# A minibinder against an AraC-type DNA-binding protein

The starting design was a helical minibinder of 73 residues, modelled against an AraC-type DNA-binding protein from Pedobacter africanus, or possibly one domain of it.

Target sequence: MENYIPPDWKMMNRLQELIEGNFREKHDLQFYCGALGITIRRLNKVTRFYFKKTLYELLQDRIHKEAVFLLSETTMTAKEICYELGVCDPAHFTRSFTLMEGVTPSEFRNVRRKLINNAVST

Starting binder sequence: MSDLEFIRRYYRVFGDRDQLAHFFRAYIESAREHLSPEEARRAIREFYRALRRFLEENGLEIDPEIRRIYREA

The predicted pose of the binder on its target:
Amino acid sequence: MENYIPPDWKMMNRLQELIEGNFREKHDLQFYCGALGITIRRLNKVTRFYFKKTLYELLQDRIHKEAVFLLSETTMTAKEICYELGVCDPAHFTRSFTLMEGVTPSEFRNVRRKLINNAVST
Amino acid sequence: MSDLEFIRRYYRVFGDRDQLAHFFRAYIESAREHLSPEEARRAIREFYRALRRFLEENGLEIDPEIRRIYREA
């Protein structure tokens, strides 16, 4: 017998695919709603039920996770990261990142670099 | 898609360990709404096993809340 498949499972899988394939370029929530053929109100009910988050929050989480990755694994400047992630304003990016992490992107990178160096030294 | 593959994708894309307990509750509620009691118990058991396997392969300890949810299901 096949595993139980919740009624909204196909839509959730499709949403995951859409976010992963488009989060750098498609920040308009209507893109995701249009691709799924449902309203934002209906989609948010499903995402809150399963994830305790709205579509907006899920998208912002994925963008932020990528920003953290790029700061950790590359030498890209905040401006270059903004361009890569389709964020139109580096100042807005810096404020948003700082709210989420408690430090600026530059401070985040510097702290991680110091922690890596200290771990190797000790 | 299997339960394990769904959990892997969820964690990679949205990634929040605290959300796994909530997701499990939502899964249980859905299963009980749409399946007979026996079918729901089987589905819940299989999903719980997938959650445990996911945590083990990622070196994560099972949240006591997830274990409690399963015992009470």

The binder's first helix lay along the target stretch from Trp9 to Glu20, offering Phe6 and Phe14 for packing and Arg9 and Arg12 for salt bridges. Its second helix covered target residues Phe49 to Lys52 and reached the target's N-terminal loop, where several binder side chains surrounded target Tyr4. All structures and outcomes here are computed predictions, unverified by measurement.

## The aromatic patch and the first helix

Round 1 tried Glu29Gln, at a second-helix position that rested against target Phe49. After this replacement, the binder was predicted to bind about as before, and the starting design remained the running best. Glutamine met the same ring, suggesting that the contact did not need a negative charge.

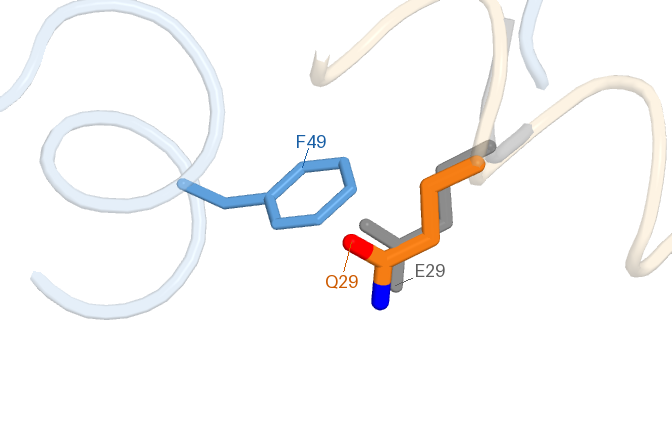
Glu29Gln beside target Phe49, with the old side chain in gray, the new one in orange and target residues in blue. Dashes in these pictures mark polar contacts in a single prediction; the text follows the consensus of the predictions, so the two can differ.

Round 2 combined Phe14Tyr/Phe23Met/His34Leu. Binder Phe14 had touched target Gln16, Ile19 and Leu58, while Phe23 lay against target Trp9, Tyr50 and Phe51, and His34 hydrogen-bonded to target Tyr4 beside Pro7. The variant behaved in the model as a severely compromised binder and was dropped. It could not be placed reliably, so its contacts were unknown. A hydroxyl in a hydrophobic site or the loss of histidine's hydrogen bond might have contributed, but no replacement was isolated.

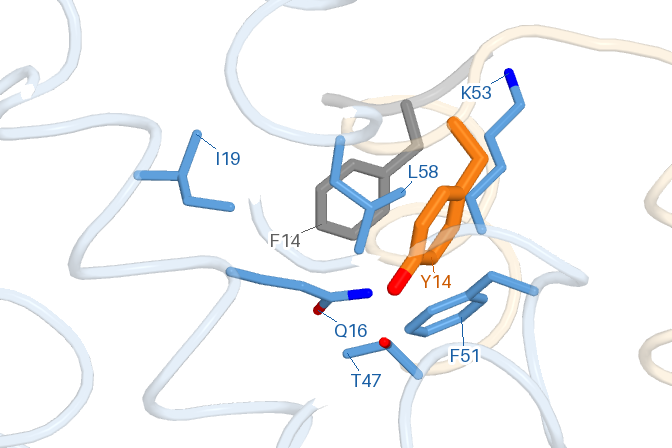
Phe14Tyr, with the variant laid onto the earlier pose, among target Gln16, Ile19, Thr47, Phe51, Lys53 and Leu58.

Round 3 introduced Val13Asp in the first helix, where valine had grazed target Gln16, Ile19, Glu20, Arg62 and Lys65. As far as predicted binding went, the replacement was detrimental. Aspartate only brushed target Gln16, binder Phe14 left target Ile19, and the backbone of binder Tyr11 lost its hydrogen bond to target Lys65. A carboxylate was probably unwelcome so near the target's acidic Glu20 and hydrophobic Ile19.

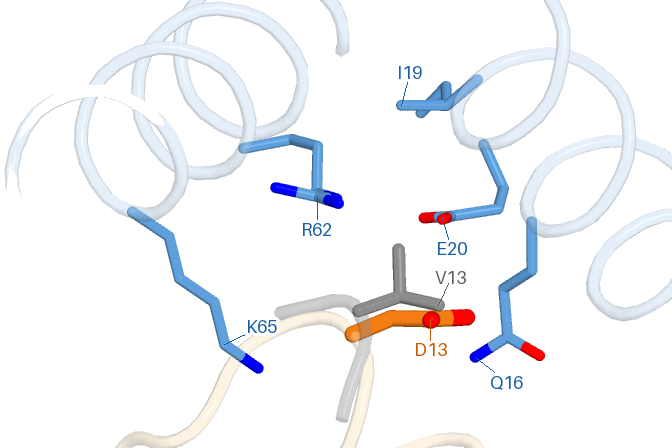
Val13Asp with target Gln16, Ile19, Glu20, Arg62 and Lys65.

Round 4 tested Phe6Trp/Arg9Gln/Gln19Asn. Binder Phe6 had covered target Trp9, Met12, Asn13 and Gln16, Arg9 had paired with target Glu17, and Gln19 had skimmed target Phe51 to Lys53. The variant was computed to be about as good a binder as the running best and was not kept. Tryptophan met target Ile5 and Trp9, glutamine hydrogen-bonded to target Asn13 and Gln16, and asparagine stayed peripheral. The new contacts may have offset the missing salt bridge.

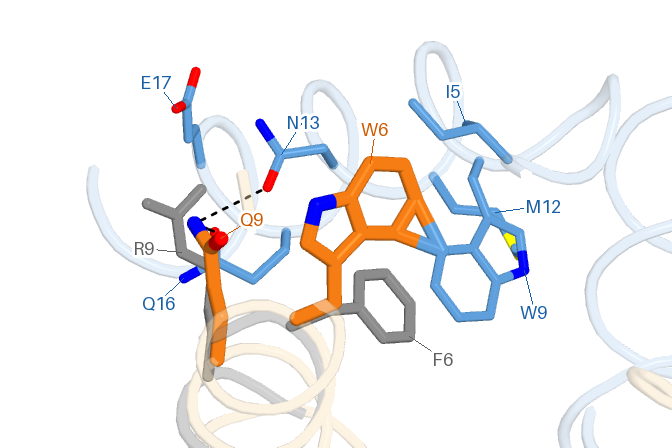
Phe6Trp and Arg9Gln with target Ile5, Trp9, Met12, Asn13, Gln16 and Glu17.

Round 5 made Phe23Ile alone, replacing the second-helix ring that lay among target Trp9, Tyr50 and Phe51. The binder carrying it outperformed the running best in predicted binding and took its place. Isoleucine retained only target Phe51, but binder Arg9 gained a hydrogen bond to target Asn13, the backbone of binder Tyr10 gained one to target Gln16, and binder Phe14 reached target Arg62. Although some other contacts lapsed, the smaller side chain may have let the first helix settle more favorably.

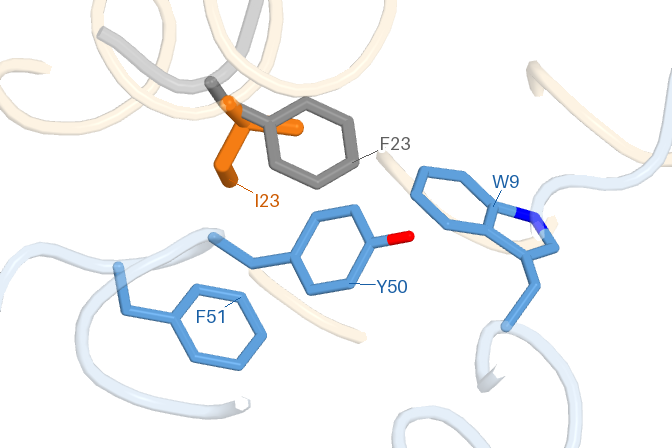
Phe23Ile with target Trp9, Tyr50 and Phe51.

Round 6 added Val13Ile/Glu29Lys/Glu46Gln. Binder Val13 by then rested on target Gln16 and Glu20, its backbone bonded to target Arg62. Binder Glu29 lay against target Phe49, and third-helix Glu46 grazed target Asn3. After these replacements, the binder was predicted to bind tighter, and all three were carried forward.

Isoleucine added contact with target Glu17 and a backbone hydrogen bond to target Lys65, while binder Arg12 gained a salt bridge to that same glutamate. Lysine stayed on target Phe49, and glutamine lightly met target Glu2 and Asn3. Removing negative charge near target Glu2 may have helped, though the credit could not be divided.

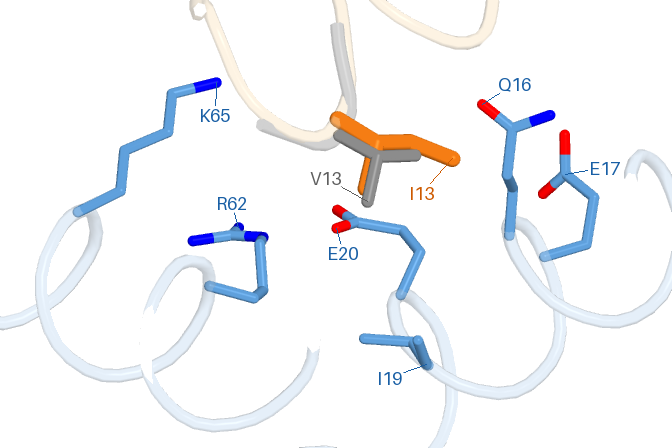
Val13Ile with target Gln16, Glu17, Ile19, Glu20, Arg62 and Lys65.

## The binder's N-terminus and third helix

Round 7 tried Met1Leu, at a residue that had no lasting hold on the target in the running best. The variant behaved as an equivalent binder in the prediction and was not adopted. Leucine merely brushed target Asn3, consistent with a chain end that contributed little.

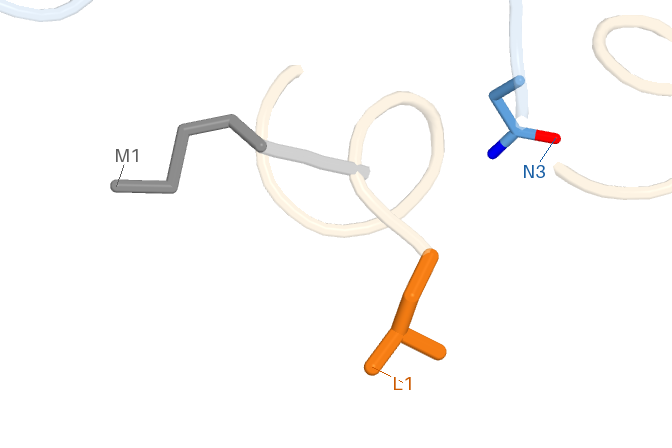
Met1Leu near target Asn3, with the old binder laid onto the new pose.

Round 8 reversed a third-helix charge with Arg42Glu, where arginine had made no consistent target contact. For modelled binding, the replacement was neutral, and the running best stood. Glutamate also stayed clear of the target, which probably explained the tolerance. New contacts from binder Gln19 to target Lys53 and binder Glu39 to target Met1 brought no evident benefit.

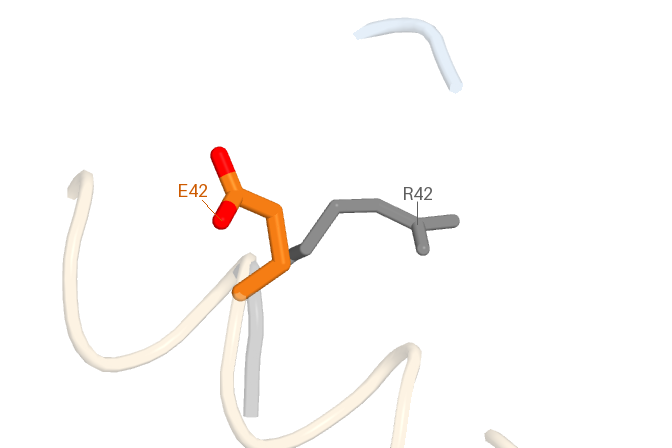
Arg42Glu, with no target residue close enough to be drawn.

## Around target Glu17 and Tyr4

Round 9 isolated Arg9Gln. The arginine had lain along target Asn13, Gln16 and Glu17, hydrogen-bonding to the first and forming a salt bridge with the last. The variant was predicted to be a worse binder than the running best. Glutamine bonded to the backbone of target Asn13 and still touched Gln16, but target Glu17 lost its contacts with binder positions 9, 12 and 13 together. The long, charged arginine apparently supported this cluster. The cluster had not yet formed in round 4, which may explain why the replacement was tolerated in that combination.

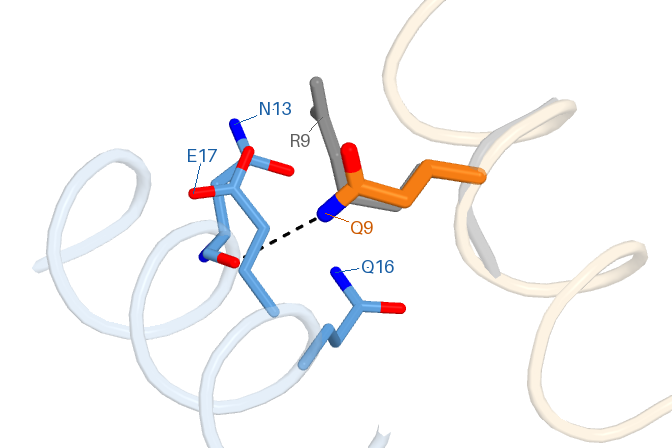
Arg9Gln with target Asn13, Gln16 and Glu17.

Round 10 combined Asp3Asn/Arg9Gln/Tyr27Phe. Besides the arginine paired with target Glu17, this changed binder Asp3, which skimmed target Asn3 and Tyr4, and binder Tyr27, which lay against target Tyr4, Pro6 and Trp9 and bonded to the Tyr4 backbone. This binder underperformed the running best in computed binding. Phenylalanine preserved the packing without the hydrogen bond, asparagine remained marginal, and glutamine bonded to target Asn13. The cluster around target Glu17 came apart again, which could have been enough to explain the result.

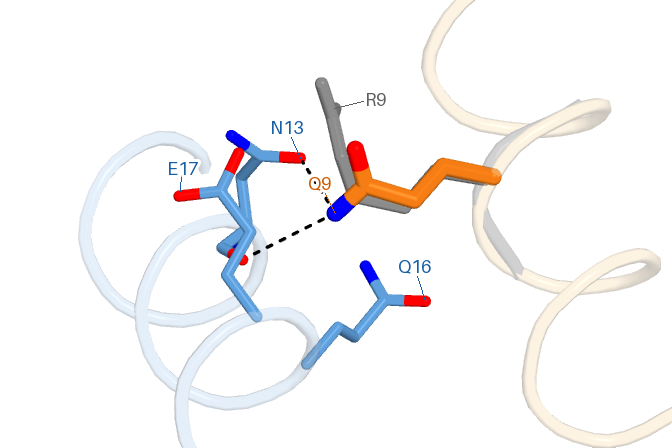
The Arg9Gln replacement of this variant, with target Asn13, Gln16 and Glu17.

Round 11 tested Asp3Asn/Tyr27Phe/Gln46Glu. All three faced the target's N-terminal loop, binder Asp3 and Gln46 loosely and Tyr27 through both ring and hydroxyl. After these replacements, the binder was expected to bind more loosely. Positions 3 and 46 remained at the fringe, phenylalanine again lacked the bond to target Tyr4, and binder Ser30 left target Phe49. Either the missing hydroxyl or the restored charge near target Glu2 was a plausible cause, but neither was tested alone.

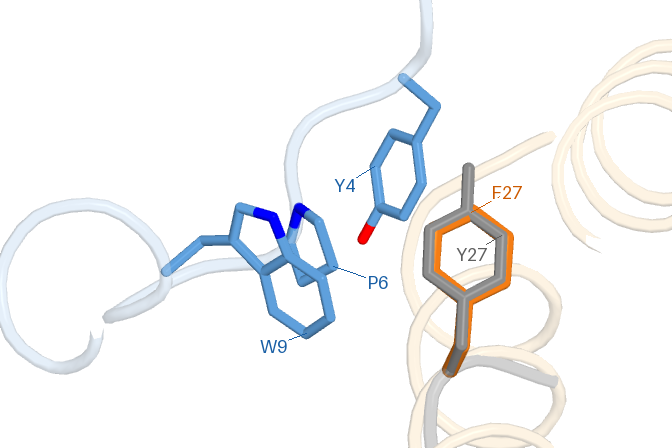
Tyr27Phe with target Tyr4, Pro6 and Trp9.

## The first helix and the start of the second

Round 12 introduced Ile13Pro. Isoleucine had touched target Gln16, Glu17 and Glu20, with backbone hydrogen bonds to target Arg62 and Lys65. The variant behaved as a greatly weakened binder in the model. Proline kept only the contact with target Gln16, and binder Arg12 lost its salt bridge. With its constrained ring and no amide hydrogen, proline probably distorted the helix end that presented those backbone bonds.

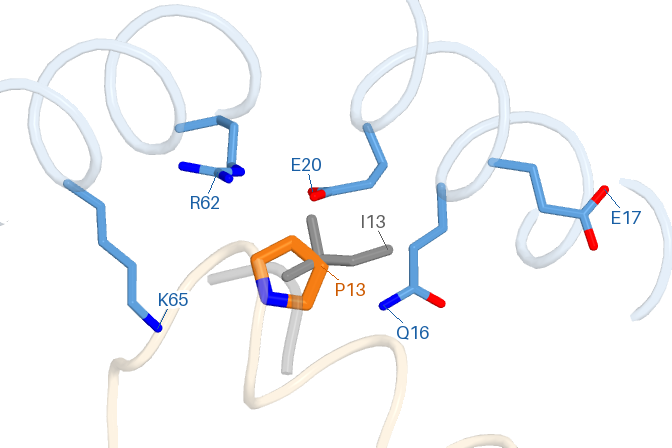
Ile13Pro with target Gln16, Glu17, Glu20, Arg62 and Lys65.

Round 13 tried Gln19Trp early in the second helix, where glutamine had made glancing contact with target Phe51, Lys52 and Lys53. In terms of predicted binding, the replacement was detrimental. Tryptophan found no stable partner, and binder Arg9, Tyr10 and Ile13 each lost a contact along the target helix. The bulky ring may have shifted the binder, though the contacts did not show how.

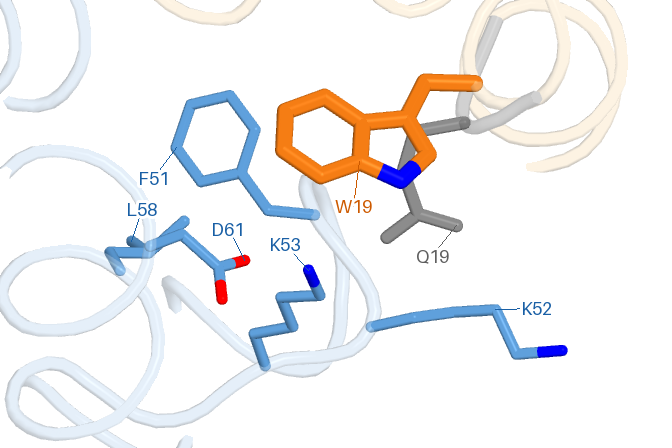
Gln19Trp with target Phe51, Lys52, Lys53, Leu58 and Asp61.

Round 14 made Phe6Trp alone, where phenylalanine sat among target Trp9, Met12, Asn13 and Phe51. The variant was modelled as a worse binder than the running best. Tryptophan kept both aromatic neighbours and hydrogen-bonded to target Asn13, but left target Met12, while binder Arg9 and Tyr10 each lost a contact with target Gln16. The larger ring seemed to fit this arrangement poorly. Its tolerance in round 4 had come with an earlier design and two accompanying replacements.

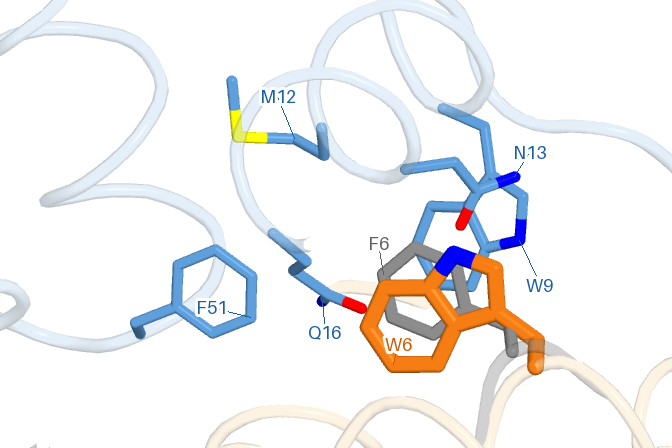
Phe6Trp with target Trp9, Met12, Asn13, Gln16 and Phe51.

Round 15 tested His22Gln. Histidine had hydrogen-bonded to the backbone of target Phe49 and leaned on target Phe51 and Lys52. The binder carrying glutamine matched the running best in predicted binding without displacing it. Glutamine reproduced those contacts, suggesting that a similarly sized hydrogen-bond donor was sufficient.

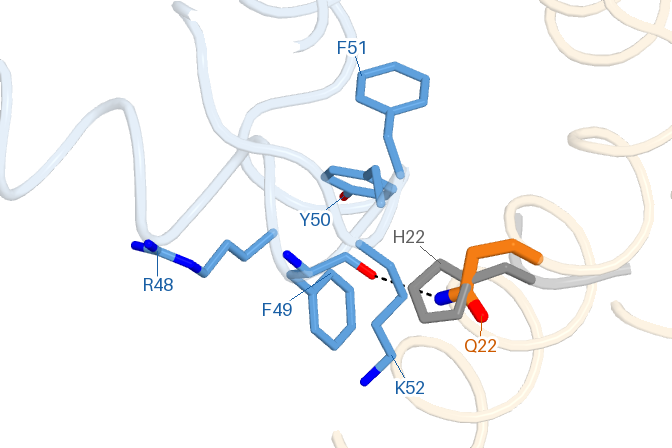
His22Gln with target Arg48, Phe49, Tyr50, Phe51 and Lys52.

Round 16 applied Ile13Val, shortening the side chain that met target Gln16, Glu17 and Glu20. After this reversal, the binder was predicted to bind much as before, and isoleucine was retained. Valine no longer reached target Glu17 but preserved the backbone bonds to target Arg62 and Lys65. The extra carbon therefore seemed unlikely to account for the gain in round 6 by itself.

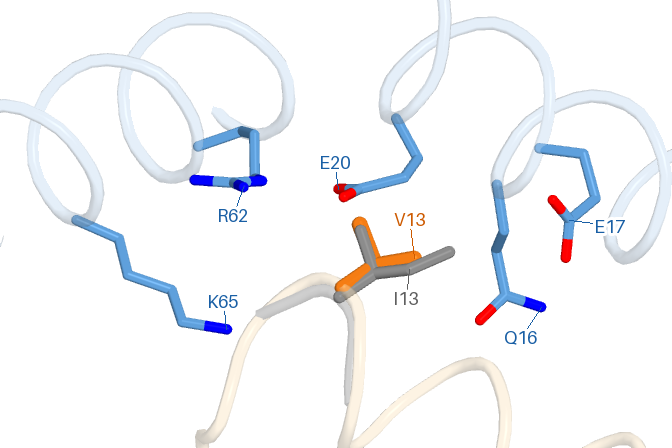
Ile13Val with target Gln16, Glu17, Glu20, Arg62 and Lys65.

Round 17 combined Asp3Asn/Arg9Gln/Gln46Glu, changing two residues at the edge of the target's N-terminal loop and an arginine paired with target Glu17. The variant behaved as a compromised binder in the prediction. The new asparagine settled against target Asn3, which the glutamate only grazed, and glutamine held just the backbone of target Asn13. Binder Arg12 and Ile13 again lost target Glu17, pointing to the same likely cause as in round 9.

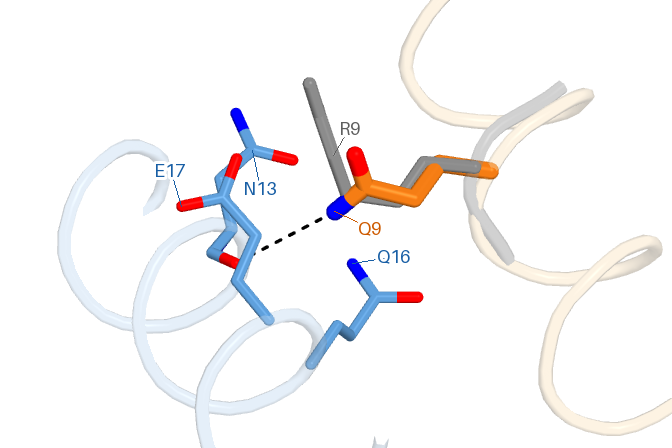
Arg9Gln within this combination, beside target Asn13, Gln16 and Glu17.

Round 18 tried Arg12Phe, where arginine had formed a salt bridge with target Glu17 and a backbone hydrogen bond to target Lys65. As far as computed binding went, the replacement was detrimental. The backbone bond survived, but the salt bridge disappeared and binder Tyr10 lost its hold on target Gln16. An uncharged ring was probably a poor partner for this acidic surface.

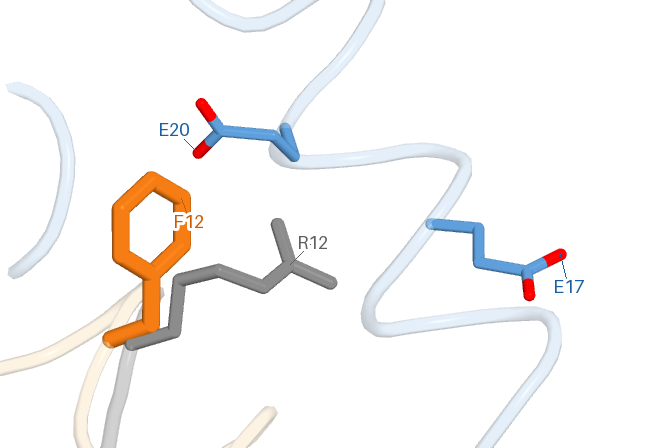
Arg12Phe with target Glu17 and Glu20.

## The whole interface

The overall best was the design from round 6, carrying Val13Ile/Phe23Ile/Glu29Lys/Glu46Gln. It was predicted to bind far better than the start, with a confidently modelled interface.

Final binder sequence: MSDLEFIRRYYRIFGDRDQLAHIFRAYIKSAREHLSPEEARRAIRQFYRALRRFLEENGLEIDPEIRRIYREA

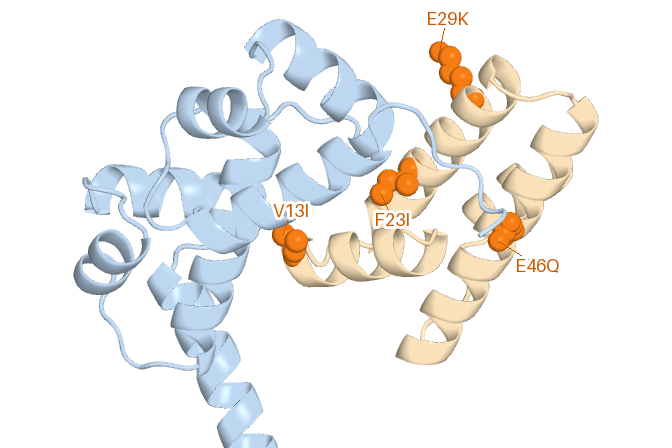
The final complex, with the target in pale blue, the binder in pale orange and side chains that differ from the start as orange spheres.

The predictions favored arginines at binder positions 9 and 12, both paired with target Glu17. Position 13 suited isoleucine or valine, with its backbone available to target Arg62 and Lys65. Phenylalanine was preferred to tryptophan at position 6, and binder Phe14 supplied hydrophobic contact with target Ile19 and Leu58.

Against the target's aromatic patch, the predictions favored isoleucine over phenylalanine at binder position 23 and accepted histidine or glutamine as the donor at 22. Binder Tyr27, Ser30 and His34 held target Tyr4 through hydrogen bonds, although none was tested alone. Support for binder Lys29 and Gln46 likewise came only from combinations, while positions 1 and 42 tolerated the changes tried.

The replacements to avoid, according to the model, were proline or aspartate at binder position 13, tryptophan at 6 or 19, and uncharged substitutes for either arginine facing target Glu17.